The target is a bacterial DUF4336 domain-containing protein.

Target sequence: MPAVRLYHPLNTLKPFGDNIWIADGGEIRMAFPLGVKIPFSTRMTVVRLSDGGLWCHSPIAPTPELFAQIDALGEVRHLVSPNKIHYAHISAWQARYPQAVAWASKGVRERAAAQGIAVAFDDDLGDAAPSAWADDLAQMPFSGSRVMTETVFFHRASRTLILTDLIENFETARFPRGC

Starting minibinder sequence: QSLIEYLKSLFRLPSVVNIDDVGDIMQAKIRELERVRDEYGIEELTPIIENLKKLLRQLADRFGLKIR

Here is the predicted structure of the unmutated complex.
Amino acid sequence: MPAVRLYHPLNTLKPFGDNIWIADGGEIRMAFPLGVKIPFSTRMTVVRLSDGGLWCHSPIAPTPELFAQIDALGEVRHLVSPNKIHYAHISAWQARYPQAVAWASKGVRERAAAQGIAVAFDDDLGDAAPSAWADDLAQMPFSGSRVMTETVFFHRASRTLILTDLIENFETARFPRGC
Amino acid sequence: QSLIEYLKSLFRLPSVVNIDDVGDIMQAKIRELERVRDEYGIEELTPIIENLKKLLRQLADRFGLKIR
């Protein structure tokens, strides 16, 4: 079976639909049982809201070139990252765009609080889209299991679903037969 | 390691997908997972398959998709 492919070109905005872009990044390595680390490709989704602001989902590791493309597109107003692995990337985007609101997915603040770690996120994702993007994006929480909690987004203008946490499905799988 | 890499590829859904395509893509993925589970006896795939079916049903209910 082929290994995970990276989706070149990397670190650049690619049009996906009306007012929606993706940017493909390098890999992240996910820890699985028995000390196995498996690489997965990363992807950021950027939506330009009807007010002209940018909504950035799952920001990838930034480069100066990606920042320049983002700046040419509009003002970054929202950073949405549902997972703990990408916290360091969120911090780099917050440093570049200090006026952007960083939104925590369900469970991220609770995990940080349980560890006694101060949470860097400015607000929390709820069950419904806030007024900040409700005209452009719908959202739906999905709680299929305790280990698969995510918020799904729908971008109305492009009819595009934005799915999160699909990589986490690997963390619940056990593949050996028997024992 | 090859089997692990193959199974990993089975769980990759497009993170960004047009709503008109998601039903067919998810159903094809679910069928492939069911085939692998049944062929190799990997019952650990059952809760993953059920979560994907639940997600697809919730998407269909919320966004008016037709699910076969």

All structures and outcomes here are computed predictions, and none has been tested experimentally.

## Trial 1: V16S, V17Q, R62N

Editing the binder with V16S, V17Q and R62N is likely a wash. On the binder's strand, serine gives up valine's packing against target I22 and T45 but hydrogen-bonds to target R43 and T45, while Q17 keeps the backbone pairing with target L161. In helix 3, N62 drops a hydrogen bond to target Q139. The pose shifts, and gains may offset losses. The starting design remains the baseline.

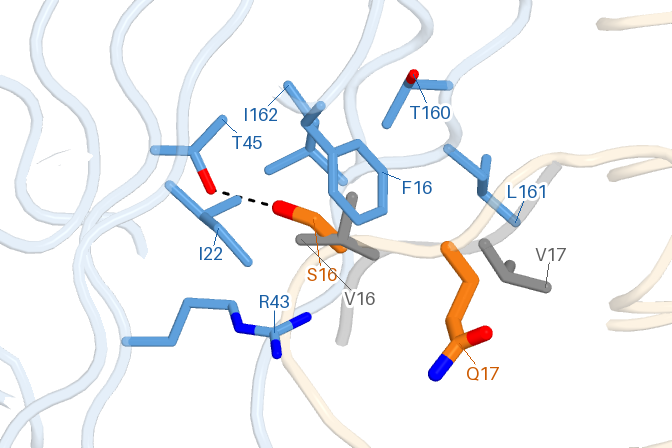
Binder edits V16S and V17Q near target F16, T45 and L161, with old side chains gray, new ones orange and target residues blue. Dashes in these pictures mark polar contacts in a single prediction; the text follows the consensus of the predictions, so the two can differ.

## Trial 2: I19N

Set against the baseline, the I19N variant is predicted to bind less well. This helix 2 residue keeps its backbone hydrogen bond to target R159 and still touches target F154, but loses target L161. A polar amide probably suits that hydrophobic patch poorly, and isoleucine stays.

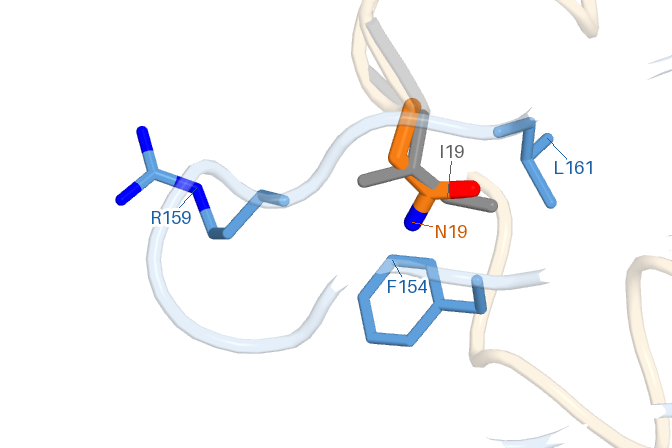
Binder edit I19N beside target F154, R159 and L161.

## Trial 3: Y6F, S15P, D20E

After Y6F, S15P and D20E, modelled binding moves downward. Binder position 6 has no steady contact either way, P15 preserves the backbone bond to target L163, and E20 preserves the salt bridge to target R159. The pose shifts and binder R62 loses its bond to target Q139, but the contacts single out no cause.

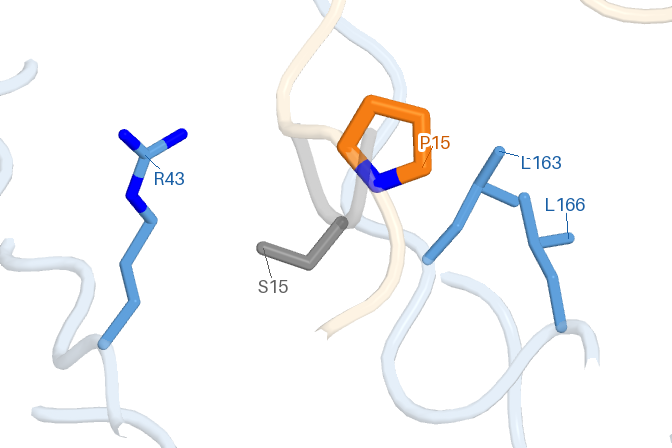
Binder edit S15P near target R43, L163 and L166.

## Trial 4: L13F

L13F likely makes little difference. In the loop before the binder's strand, leucine rests on target L166, and the larger ring also reaches target L163 and I167. As the pose shifts, though, binder V16 leaves target T45, perhaps cancelling the gain. The baseline is unchanged.

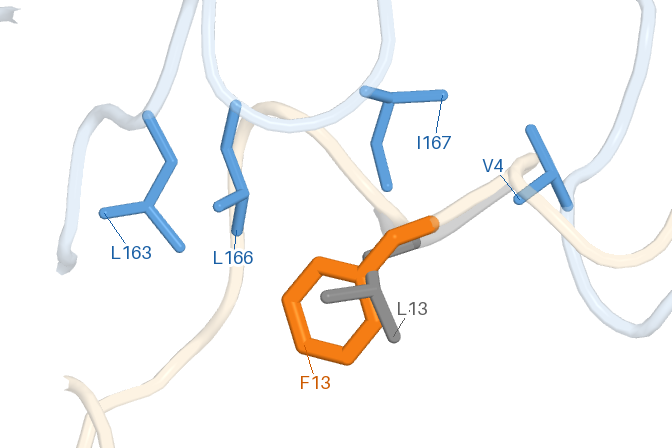
Binder edit L13F among target L163, L166 and I167.

## Trial 5: N18H, L59M

The variant with N18H and L59M is computed to bind better than the baseline. On the strand, H18 lies against target R159, which asparagine only grazes. In helix 3, M59 loosens leucine's contacts with target M140 and L161. The pose shifts, bringing binder helix 1 against target I167 and F170. Either edit could be responsible, and both are carried forward.

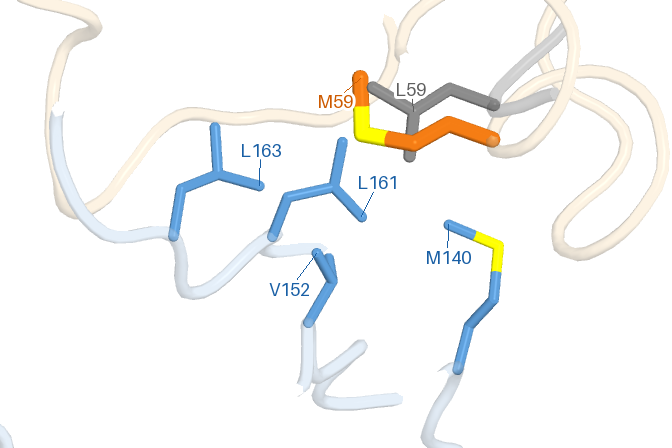
Binder edit L59M near target M140, V152, L161 and L163.

## Trial 6: K8M, V16A, I25M

With K8M, V16A and I25M, predicted binding moves neither up nor down. In helix 1, M8 trades a salt bridge to target E171 for hydrophobic contact with target F32 and I38. A16 keeps target F16 but lets go of target I22 and T45, and binder position 25 makes no lasting contact. Opposing effects may be hidden here, and none of the edits is kept.

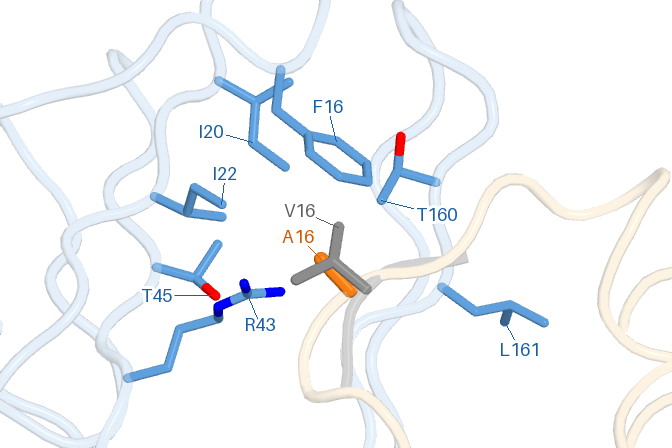
Binder edit V16A near target F16, I22 and T45.

## Trial 7: K8M, F11M, L52F

Together, K8M, F11M and L52F are likely an improvement. M8 again exchanges its salt bridge for target F32 and I38, natural partners for a flexible nonpolar chain. M11 withdraws from target I167 and F170, and F52 in helix 3 from target L166, while binder I4 gains target V36 and binder R12 gains target F40. Helix 1 may be better seated, but no edit can be credited alone. All three join the baseline.

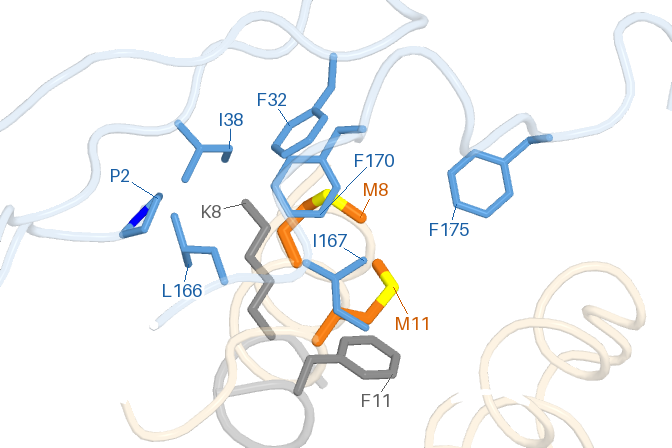
Binder edits K8M and F11M near target F32, I38, I167 and F170.

## Trial 8: P14F, V17I, E44R

Compared with the baseline, the P14F, V17I and E44R variant has weaker predicted binding. F14 in the loop settles against target L163, and I17 keeps the strand pairing. In helix 3, R44 engages target R174 in place of target F175 and P176. Losing that packing or proline's rigidity could be the cost, but the trial cannot separate them.

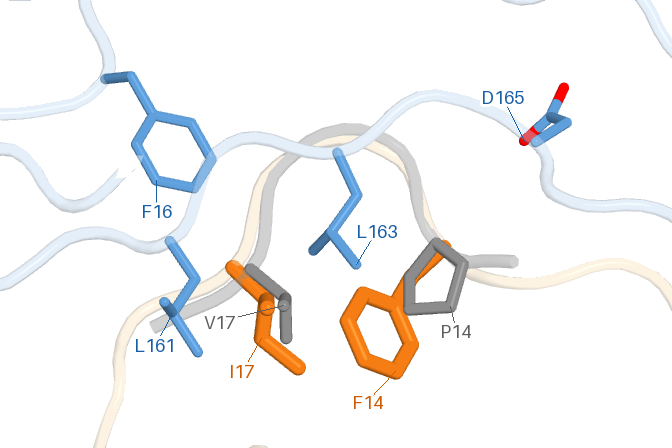
Binder edits V17I and P14F near target L161 and L163.

## Trial 9: I4V, S15G, R62K

After I4V, S15G and R62K, computed binding holds level. V4 no longer reaches target V36, and G15 and K62 lose hydrogen bonds to target R43 and Q139, respectively. The backbone bond to target L163 and the packing against target M140 survive, which suggests that the lost contacts are dispensable. The baseline stays.

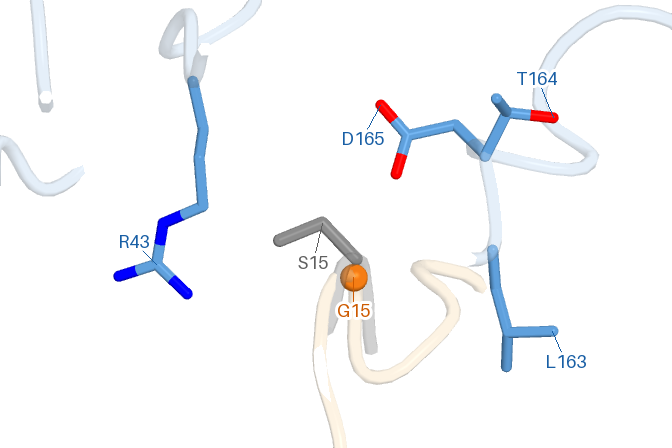
Binder edit S15G near target R43, L163 and D165.

## Trial 10: V16A

V16A on its own is likely an improvement. Valine touches target F16, I22, T45 and T160, whereas alanine keeps only the first, and binder R12 gains contact with target D165. A smaller side chain may let the strand and neighboring loop settle more comfortably. In trials 1 and 6, companion edits or the different baselines could have masked such a benefit. V16A is carried forward.

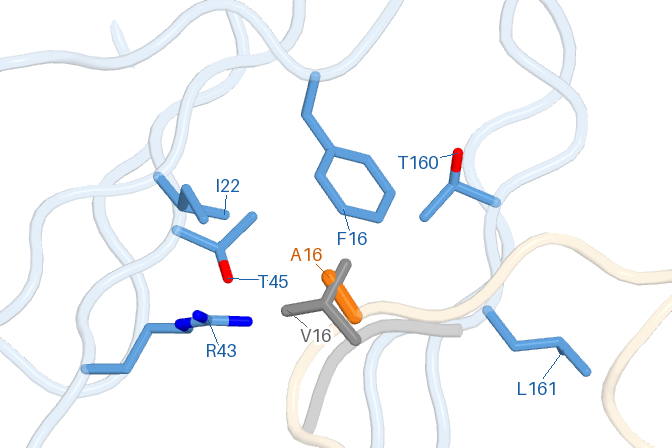
Binder edit V16A among target F16, I22, T45 and T160.

## Trial 11: M59F

The M59F variant is predicted to bind far worse than the baseline. Methionine touches target V152, and the ring adds target F142, L161 and L163. Elsewhere, however, binder E5, L13 and K54 lose contacts with target P2, D165 and F142, respectively. The site accepts leucine or methionine, so a rigid, bulky ring probably strains the surrounding fit.

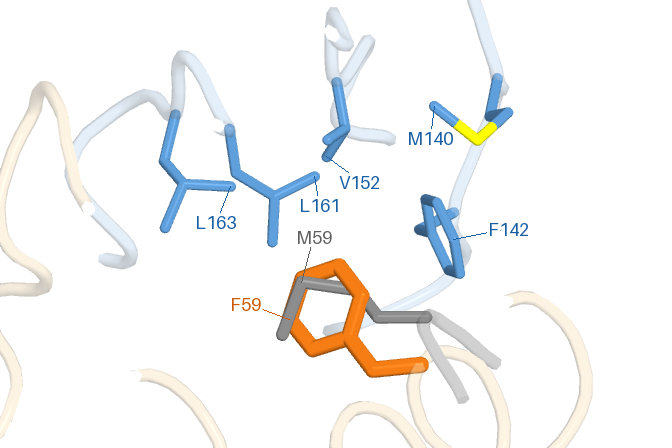
Binder edit M59F among target F142, V152, L161 and L163.

## Trial 12: Q58M, R62A, F63I

With Q58M, R62A and F63I, modelled binding falls sharply. All three lie in helix 3 and touch target F154 in a shifted pose. M58 leaves target F142, while A62 and I63 leave target M140, and I63 also loses target L161. The helix seems to slip from its seat, though the blame cannot be divided among the edits.

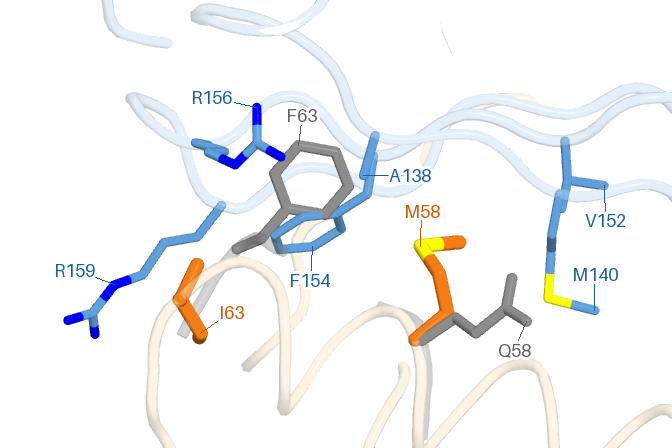
Binder edits F63I and Q58M near target M140 and F154, with the old binder laid onto the new pose.

## Trial 13: F63N

F63N is likely a major setback. Phenylalanine lies against target M140, F154 and L161, while asparagine finds no stable partner. Binder Q58 and M59 also lose target M140 and V152, respectively. This single edit suggests that the ring anchors the end of helix 3 in a way a small polar group cannot.

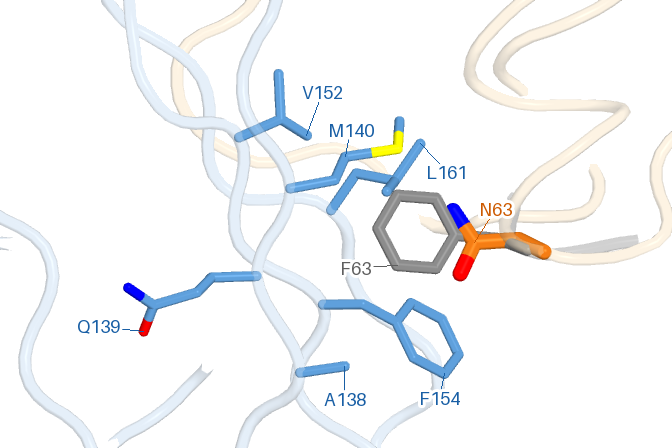
Binder edit F63N near target M140, F154 and L161.

## Trial 14: E44D, K54Q, F63A

Against the baseline, the E44D, K54Q and F63A variant shows far weaker computed binding. D44 still touches target R174, but Q54 loses lysine's packing against target F142 and its hydrogen bonds to the backbone of target S143 and G144. A63 falls short of the hydrophobic patch. Given trial 13, the missing ring could be explanation enough, although the other edits may contribute.

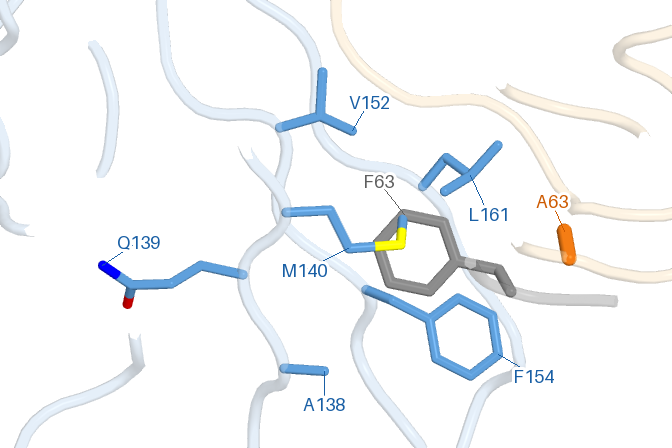
Binder edit F63A near target M140, F154 and L161.

## Trial 15: I48V

After I48V, predicted binding stays about where it is. The shorter helix 3 side chain keeps target N169 and loses target A173, while binder M11 picks up target F175. The missing carbon seems to matter little, and the baseline keeps isoleucine.

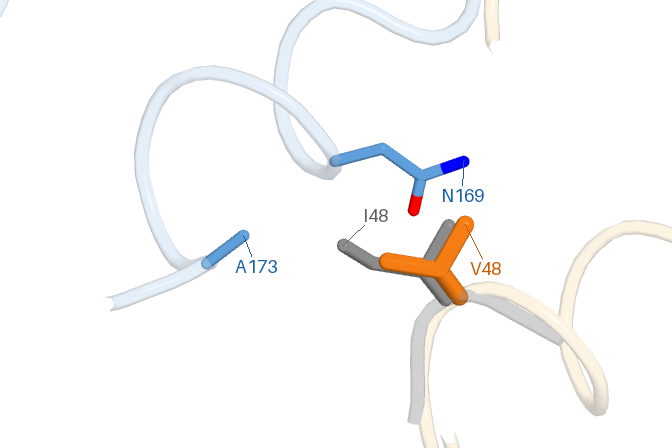
Binder edit I48V beside target N169 and A173.

## What the target wants

The best design is the one from trial 10. It carries K8M, F11M, V16A, N18H, L52F and L59M, and is predicted to bind far better than the start, with a confidently modelled interface.

Final sequence: QSLIEYLMSLMRLPSAVHIDDVGDIMQAKIRELERVRDEYGIEELTPIIENFKKLLRQMADRFGLKIR

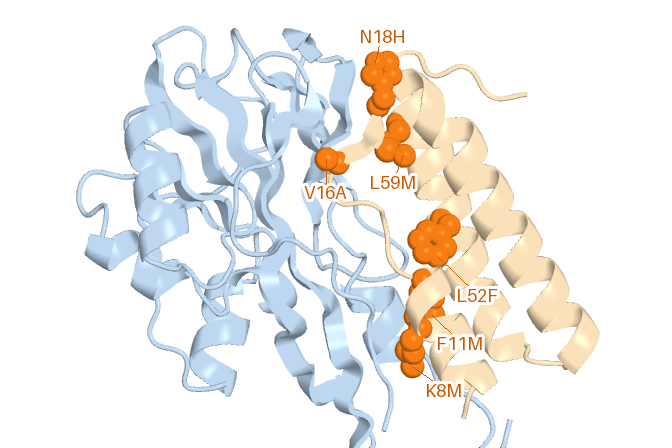
The final complex, with the target pale blue, the binder pale orange and side chains that differ from the start as orange spheres.

The predictions favor a binder that pairs its backbone at positions 15, 17 and 19 with target L163, L161 and R159, then covers the adjoining hydrophobic surface. The clearest side-chain preferences are a nonpolar residue at binder 19, as with isoleucine against target F154 and L161, and phenylalanine at 63, against target M140, F154 and L161. Binder 16 does best as a small alanine, and 59 as a flexible, nonaromatic chain.

Other features are supported only by grouped edits or by the final structure. Binder M8 lies against target I38, F170 and F175, H18 against target R159, and K54 along target F142 to G144. Binder R12 and D20 form salt bridges with target D165 and R159, respectively.

The predictions argue against a polar amide at binder 19, an aromatic ring at 59, and removing the ring at 63. They favor fit over added contact: on this target, a larger side chain can touch more and still be expected to bind worse.